# Designing a minibinder for a MalT-like TPR protein

The target is a MalT-like TPR region domain-containing protein from Actinomycetes.

Target sequence: MLDEMQREATELFQAGEYTHALAEFSVLREIRARREGPYSLMCLCNLHDVIRCLVHLGKWEACEPLCRDLLAKYMFTHGPTDPDTVDVVGHMATTLSGLGRHTEAAELYGRTADALAAAGQHRKALVMRDAAAAALAGAPTARP

Starting binder: MDEFASDEGRRSSREIRERLEAALESLAARGPDLSREELAAELAEIIERIAELVEGDPSFDVRPFLKSIREILEQ

Here is the predicted structure of the unmutated complex.
Amino acid sequence: MLDEMQREATELFQAGEYTHALAEFSVLREIRARREGPYSLMCLCNLHDVIRCLVHLGKWEACEPLCRDLLAKYMFTHGPTDPDTVDVVGHMATTLSGLGRHTEAAELYGRTADALAAAGQHRKALVMRDAAAAALAGAPTARP
Amino acid sequence: MDEFASDEGRRSSREIRERLEAALESLAARGPDLSREELAAELAEIIERIAELVEGDPSFDVRPFLKSIREILEQ
């Protein structure tokens, strides 16, 4: 059941059926949290899937606490420069901007840029610094 | 370790499924009168109940709930 639901939800997401995918991912996330624990890879992947759906749907108020939760967990399990962690930073910054919290979005991008630069990933750090500047200007960030 | 579900346990699962389906239908009907935060909180509680049933019975079919959940999320 769970593997079939995961495949179906992924196909729905790829087809742009975000509300339908969200329903399946939300159920999957809760089942996997109980079965495998809230830090398990599969649970974190489903939380990430839920966030992607909410971002596409513009559901900022629901998205913000989930982004905060996943980002904290990815910081622990993957570290600040992991591609999955950086992807969630982008979702959180988009969510914060959707809520009018542009300074917070810029600060998040700035901290991520600093971490990337410290890890020697200077091109990626520049992308994050440009995103921080765009957030302060009130403009949408460049898509990665 | 395999344990067989009792007849009472299976009947209880059916009754609980029917109550959850009714709860989702009620939530969908009341949705226009609820704030988005209230609607999301009530839906999250129902999804938690569904996941508890699956934890206790991995063969429990969640697919009948997905249509109702989607309808609520579309509000």

All structures and binding effects described here are computed, not observed.

## Design 1

Q: The starting binder is the first reference, meaning the best design so far. Its helix 3 residue Glu74 rests against target Thr19. Is glutamate 74 to isoleucine predicted to be an improvement?

A: No, a large step backward. The model finds no reliable binding arrangement. This position near the binder's end may prefer a flexible, polar side chain.

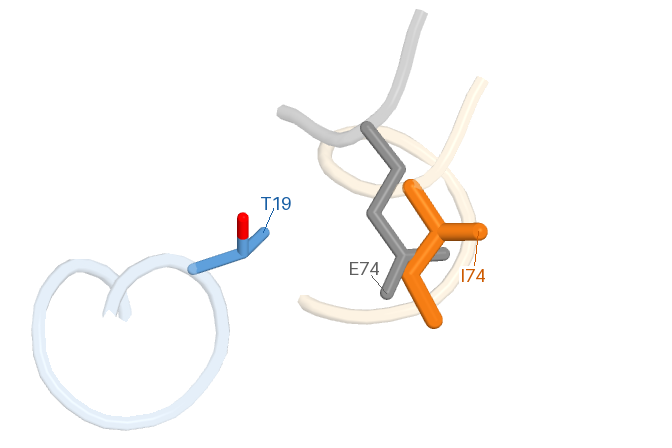
Glutamate 74 to isoleucine near target Thr19, with the old side chain gray, the new one orange and target residues blue. These views use one predicted model apiece and draw its polar contacts as dashes; the discussion ignores those that don't recur across predictions.

## Design 2

Q: Binder Arg36, in helix 2, makes no lasting target contact, while Leu66, in helix 3, touches target Met5, Glu24 and Val27. With arginine 36 to lysine and leucine 66 to isoleucine, is predicted binding stronger or weaker?

A: Stronger, and this becomes the reference. Lys36 stays off the interface, while Ile66 trades target Met5 for Ala23. Binder Leu73 gains target Thr19 but loses a backbone hydrogen bond to Lys59. Isoleucine may fit this largely nonpolar patch better, though neither substitution is tested alone.

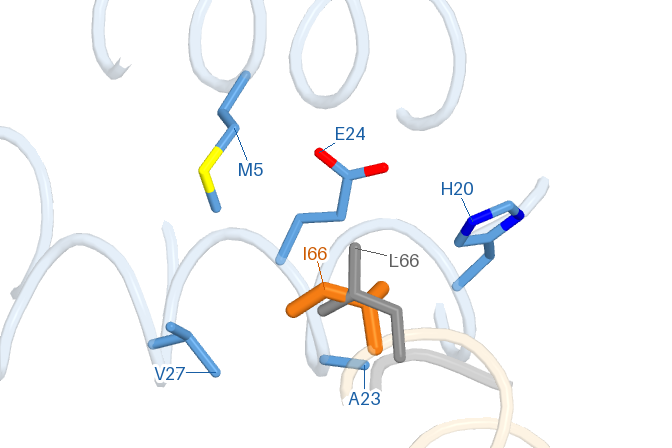
Leucine 66 to isoleucine, with target Met5, His20, Ala23, Glu24 and Val27.

## Design 3

Q: Binder Leu20, in helix 1, has no steady contact with the target. What's the verdict on leucine 20 to isoleucine?

A: Favourable: predicted binding improves, and the substitution joins the reference. Ile20 also stays off the interface, and binder Leu73 loses target Ala23. The contacts do not explain the gain.

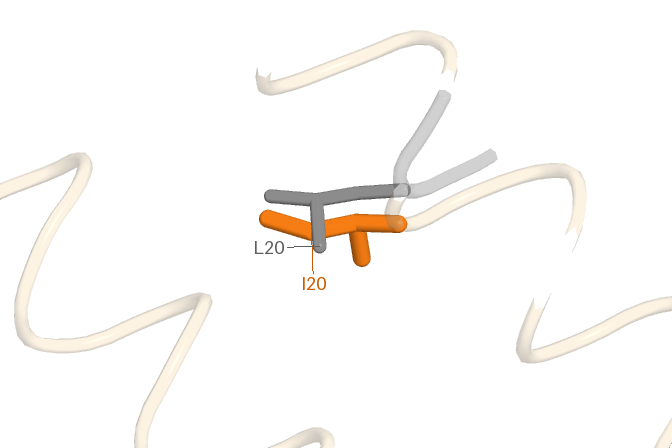
Leucine 20 to isoleucine, with no target residue near enough to draw.

## Design 4

Q: Binder Ile66 lies against target Ala23, Glu24 and Val27, and binder Leu73 against target Thr19 and Leu22. Do isoleucine 66 to valine and leucine 73 to tyrosine improve on the reference?

A: No, they are a large predicted setback. Val66 no longer reaches target Val27. Tyr73 trades target Thr19 for Ala23 and hydrogen-bonds to Ser26. Valine may be too short, tyrosine too bulky, or both.

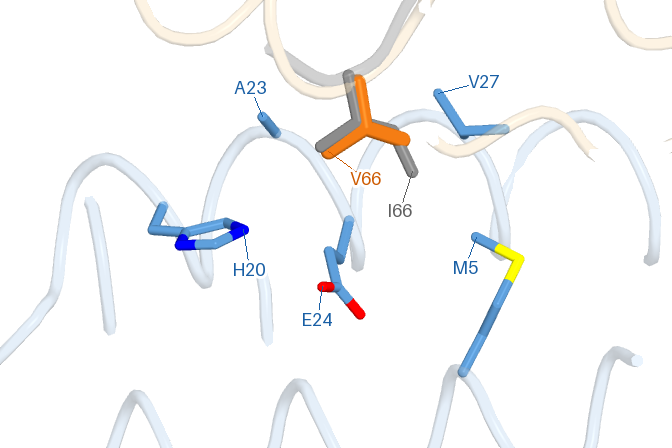
Isoleucine 66 to valine, with target Met5, His20, Ala23, Glu24 and Val27.

## Design 5

Q: Binder Glu48, in helix 2, touches the similarly charged target Glu30, and binder Glu74 meets target Thr19. Do glutamate 48 to leucine and glutamate 74 to aspartate give a stronger or weaker binder?

A: A weaker one, by prediction. Leu48 touches target Glu30 without repulsion, and Asp74 leaves Thr19 to hydrogen-bond with target His20. However, salt bridges from binder Glu52 to target Arg34 and binder Arg63 to target Glu8 disappear. The shorter aspartate may shift the binder, but either substitution could be responsible.

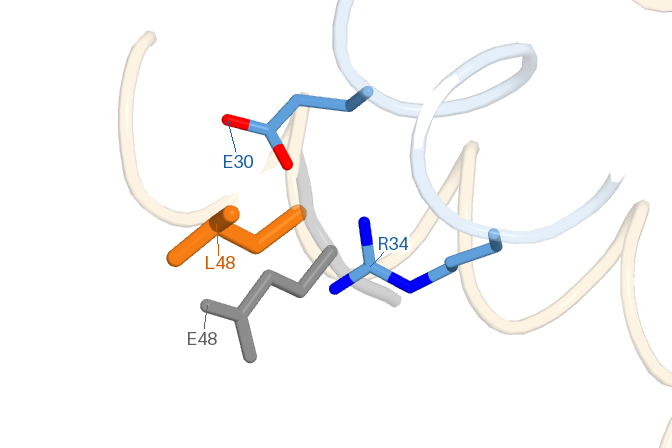
Glutamate 48 to leucine, with target Glu30 and Arg34.

## Design 6

Q: In helix 3, binder Arg63 forms salt bridges with target Glu4 and Glu8, and binder Arg70 lies against target Thr19 and His20. What's the verdict on arginine 63 to glutamine with arginine 70 to histidine?

A: Unfavourable, with much weaker predicted binding. Gln63 only grazes target Met5 and Glu8, and His70 keeps just target His20. Binder Glu52 also loses target Arg34. Removing the positive charge facing the target's glutamates is a plausible cause, though His70 may contribute.

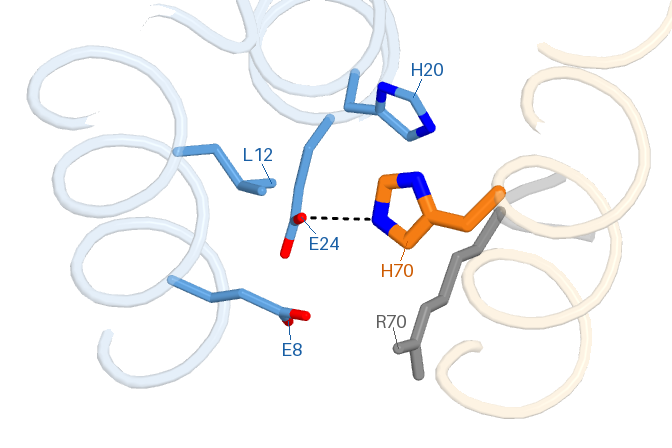
Arginine 70 to histidine, with the old binder laid onto the new pose beside target Glu8, Leu12, His20 and Glu24.

## Design 7

Q: Binder Glu74 still rests against target Thr19. Is glutamate 74 to tyrosine predicted to beat the reference?

A: No, it falls far behind, with no dependable placement on the target. Like isoleucine, an aromatic ring seems a poor substitute for a flexible, polar chain here.

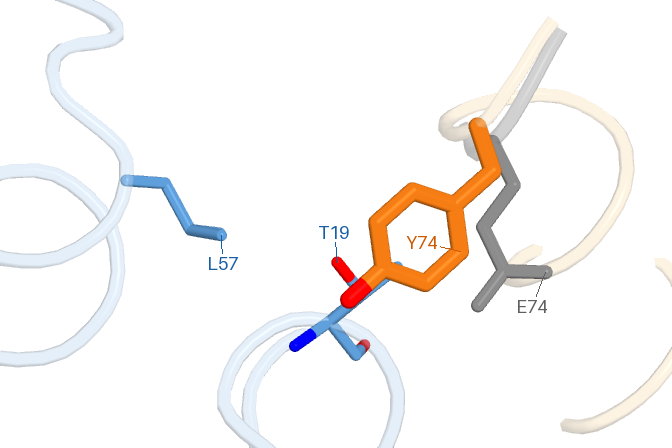
Glutamate 74 to tyrosine, with the variant laid onto the earlier design's pose beside target Thr19 and Leu57.

## Design 8

Q: Binder Met1, in a loop, has no lasting target contact, while binder Arg70 touches target Thr19 and His20. With methionine 1 to serine and arginine 70 to alanine, is predicted binding stronger or weaker?

A: Stronger, and this becomes the reference. Ser1 stays off the interface, Ala70 touches only target His20, and binder Glu52 loses its salt bridge to target Arg34. A small side chain may let helix 3 settle more comfortably, although Ser1 could share the credit.

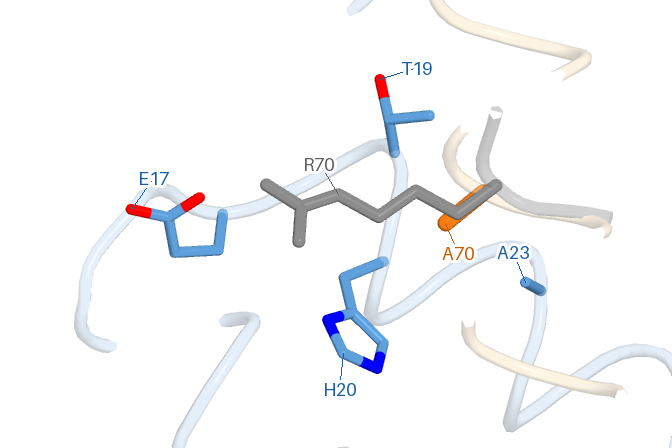
Arginine 70 to alanine, with target Glu17, Thr19, His20 and Ala23.

## Design 9

Q: Binder Val54, in helix 2, contacts target Met1 and Ile31, and binder Leu73 covers target Thr19 and Leu22. What's the verdict on valine 54 to isoleucine with leucine 73 to alanine?

A: Unfavourable: predicted binding weakens. Ile54 keeps only target Ile31, Ala73 scarcely reaches target Thr19, and binder Ala51 loses target Arg34. Alanine probably leaves too little nonpolar surface against Leu22, though its effect is not isolated.

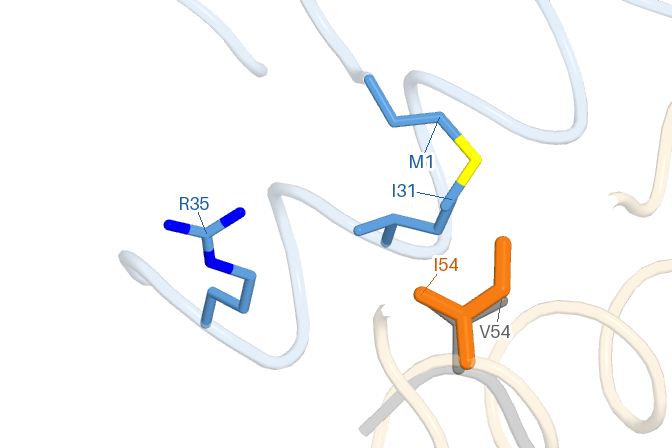
Valine 54 to isoleucine, with target Met1, Ile31 and Arg35.

## Design 10

Q: Binder Glu52, in helix 2, now only brushes target Arg34, while binder Leu73 touches target Thr19 and Leu22. Are glutamate 52 to lysine and leucine 73 to methionine a predicted improvement?

A: No, roughly equal, so the reference stays. Lys52 lies against target Arg34 despite their like charges. Met73 keeps leucine's partners and adds target Ala23, suggesting that another medium-sized nonpolar chain can serve here.

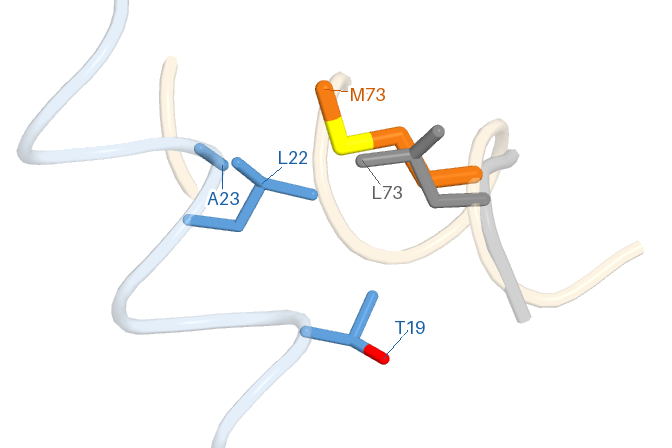
Leucine 73 to methionine, with target Thr19, Leu22 and Ala23.

## Design 11

Q: Binder Glu48 sits against target Glu30, and binder Glu55, also in helix 2, forms a salt bridge with target Arg34. Do glutamate 48 to lysine and glutamate 55 to methionine strengthen or weaken binding?

A: Neither; predicted binding is about equivalent, and the reference stands. Lys48 touches target Arg34 instead of pairing with Glu30, and Met55 lies along target Arg34 and Arg35. Binder Ile66 loses target Val27, and binder Leu73 loses target Leu22. New packing and reduced repulsion may offset these losses and the missing salt bridge.

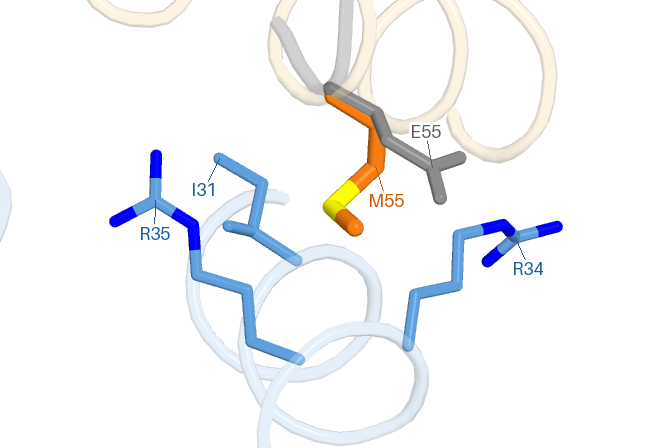
Glutamate 55 to methionine, with target Ile31, Arg34 and Arg35.

## Design 12

Q: Binder Ala51, in helix 2, nestles against target Glu30, Ile31 and Arg34, and binder Ile69, in helix 3, touches target Ala23. What's the verdict on alanine 51 to glutamate with isoleucine 69 to leucine?

A: Strongly unfavourable in the prediction, which yields no convincing complex. Glutamate probably crowds a tight space and brings negative charge beside target Glu30, although Leu69 may also matter.

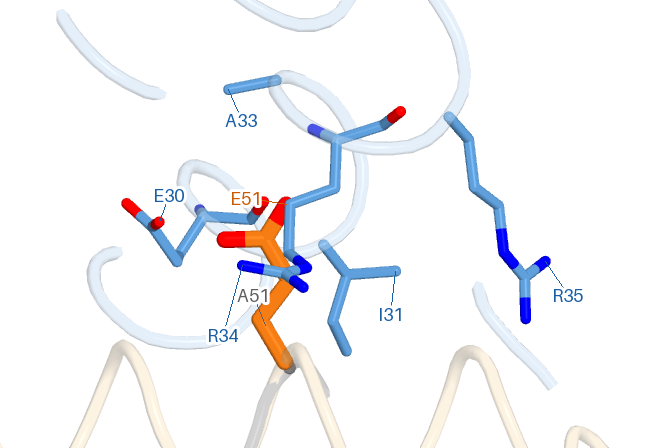
Alanine 51 to glutamate, with the variant laid onto the earlier design's pose beside target Glu30, Ile31, Ala33, Arg34 and Arg35.

## Design 13

Q: Binder Ile50, in helix 2, touches target Val27, and binder Ile69 touches target Ala23. Are isoleucine 50 to alanine and isoleucine 69 to aspartate predicted to improve on the reference?

A: No, they are far worse, and no trustworthy pose emerges. Shrinking one nonpolar side chain and charging the other probably spoils the hydrophobic contact, and might also loosen the binder's own fold.

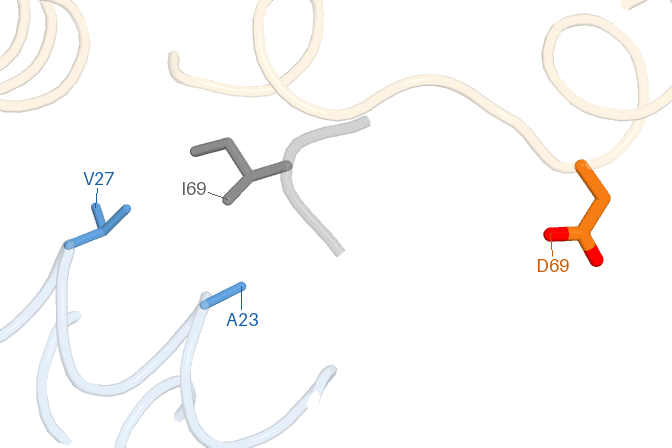
Isoleucine 69 to aspartate, with the variant laid onto the earlier design's pose beside target Ala23 and Val27.

## Design 14

Q: Binder Glu48 touches target Glu30, and binder Ala51 meets target Glu30, Ile31 and Arg34. With glutamate 48 to tyrosine and alanine 51 to lysine, is predicted binding stronger or weaker?

A: Much weaker. The binder takes a different pose, with Tyr48 grazing target His20 and Lys51 against target Thr19 and His20. Lysine probably cannot fit where alanine sat, though tyrosine's part is unresolved.

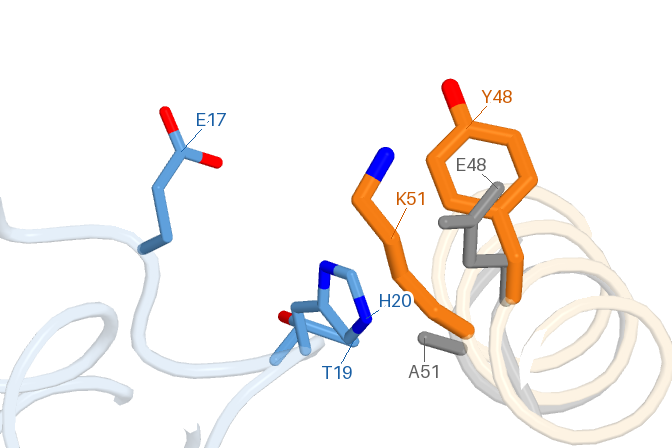
Alanine 51 to lysine and glutamate 48 to tyrosine, with the old binder laid onto the new pose beside target Glu17, Thr19 and His20.

## Design 15

Q: Binder Glu48 and Glu74 contact target Glu30 and Thr19, respectively. What's the verdict on glutamate 48 to phenylalanine with glutamate 74 to glutamine?

A: Neutral. Predicted binding is essentially unchanged, so the reference stays. Phe48 makes only glancing contact with target Glu30 and Arg34, while Gln74 holds on to target Thr19. Glutamine preserves glutamate's length and polarity, which may be enough.

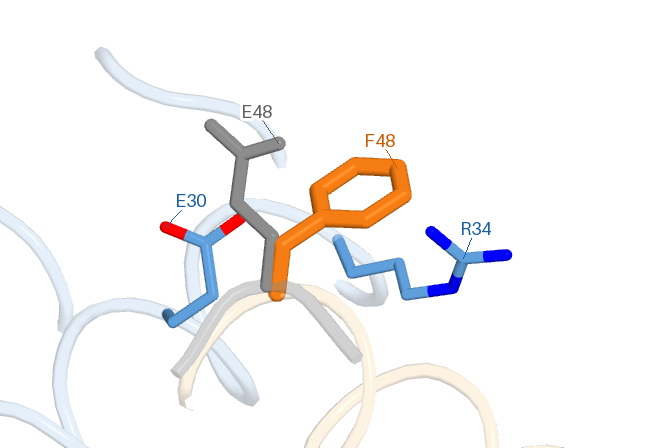
Glutamate 48 to phenylalanine, with target Glu30 and Arg34.

## Design 16

Q: Binder Glu74 carries a negative charge next to target Thr19. Is glutamate 74 to lysine predicted to be an improvement?

A: No, roughly equal, and it is not carried forward. Lys74 still touches target Thr19. Since reversing the charge changes little, reach and polarity probably matter more than sign.

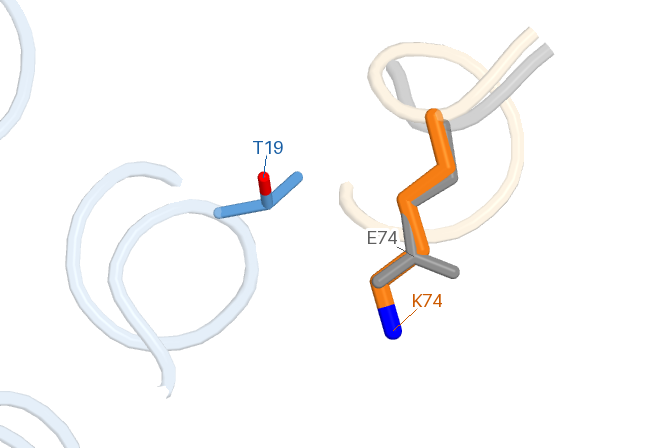
Glutamate 74 to lysine, with target Thr19.

## Design 17

Q: Binder Val54 touches target Met1 and Ile31, and binder Leu73 touches target Thr19 and Leu22. Do valine 54 to aspartate and leucine 73 to isoleucine give a stronger or weaker binder?

A: Neither; it is predicted to bind about equally, and the reference remains. Ile73 preserves leucine's contacts. Asp54 loses target Met1 but keeps Ile31 and forms a salt bridge with Arg35, while binder Glu52 regains its bridge to target Arg34. These charge pairs may compensate for lost nonpolar packing.

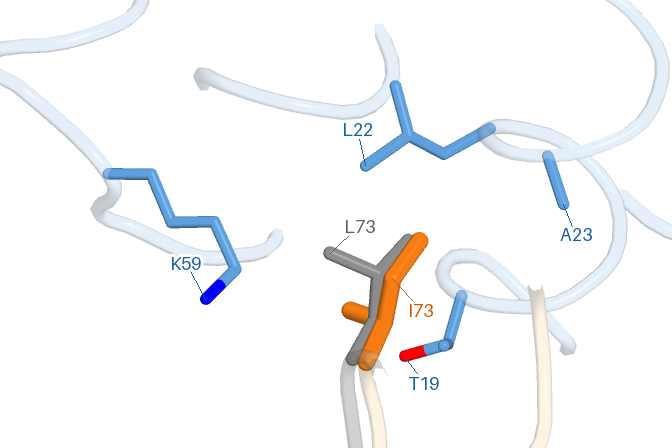
Leucine 73 to isoleucine, with target Thr19, Leu22, Ala23 and Lys59.

## Design 18

Q: Binder Ala51 sits among target Glu30, Ile31 and Arg34. What's the verdict on alanine 51 to leucine?

A: Unfavourable, with a large predicted loss and no reliable pose. This substitution is made alone and adds no charge, so size is the likely problem, consistent with the glutamate and lysine designs.

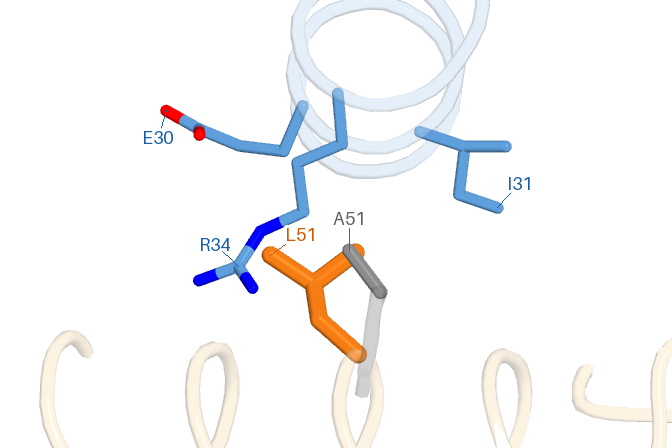
Alanine 51 to leucine, with target Glu30, Ile31 and Arg34.

## The best design and what the target wants

Design 8 is the best overall, with a confidently modelled interface and far better predicted binding than the start. It carries methionine 1 to serine, leucine 20 to isoleucine, arginine 36 to lysine, leucine 66 to isoleucine and arginine 70 to alanine.

Final binder: SDEFASDEGRRSSREIRERIEAALESLAARGPDLSKEELAAELAEIIERIAELVEGDPSFDVRPFIKSIAEILEQ

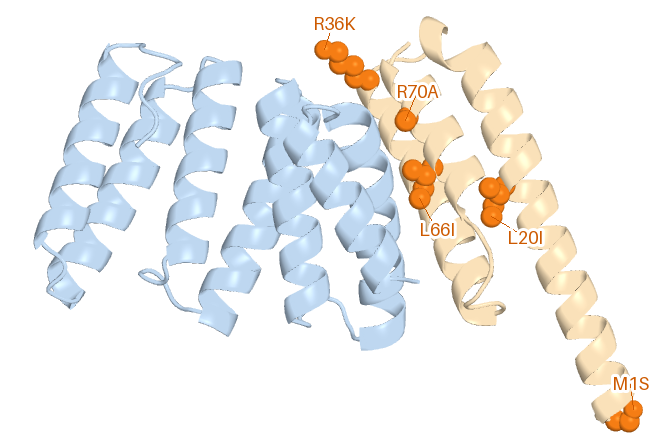
The final complex, with the target pale blue, the binder pale orange and side chains that differ from the start as orange spheres.

The predictions favor a nonpolar face on binder helices 2 and 3, with Ile47, Ile50, Val54, Val62, Ile66 and Ile69 covering the target surface around Met5, Ala23, Val27 and Ile31. They favor alanine at binder position 51 and probably at 70, and leucine, isoleucine or methionine at 73, against target Thr19 and Leu22.

At the edges, they favor keeping binder Arg63 opposite target Glu8, and a long polar side chain (glutamate, glutamine or lysine) at 74. Binder positions 48, 52, 54 and 55 accept some changes of charge, though only paired substitutions show this.

The clearest things to avoid, by these predictions, are bulk at binder position 51 and isoleucine or tyrosine at 74. Paired substitutions also caution against shrinking 50 or 66, charging 69, and placing alanine or tyrosine at 73.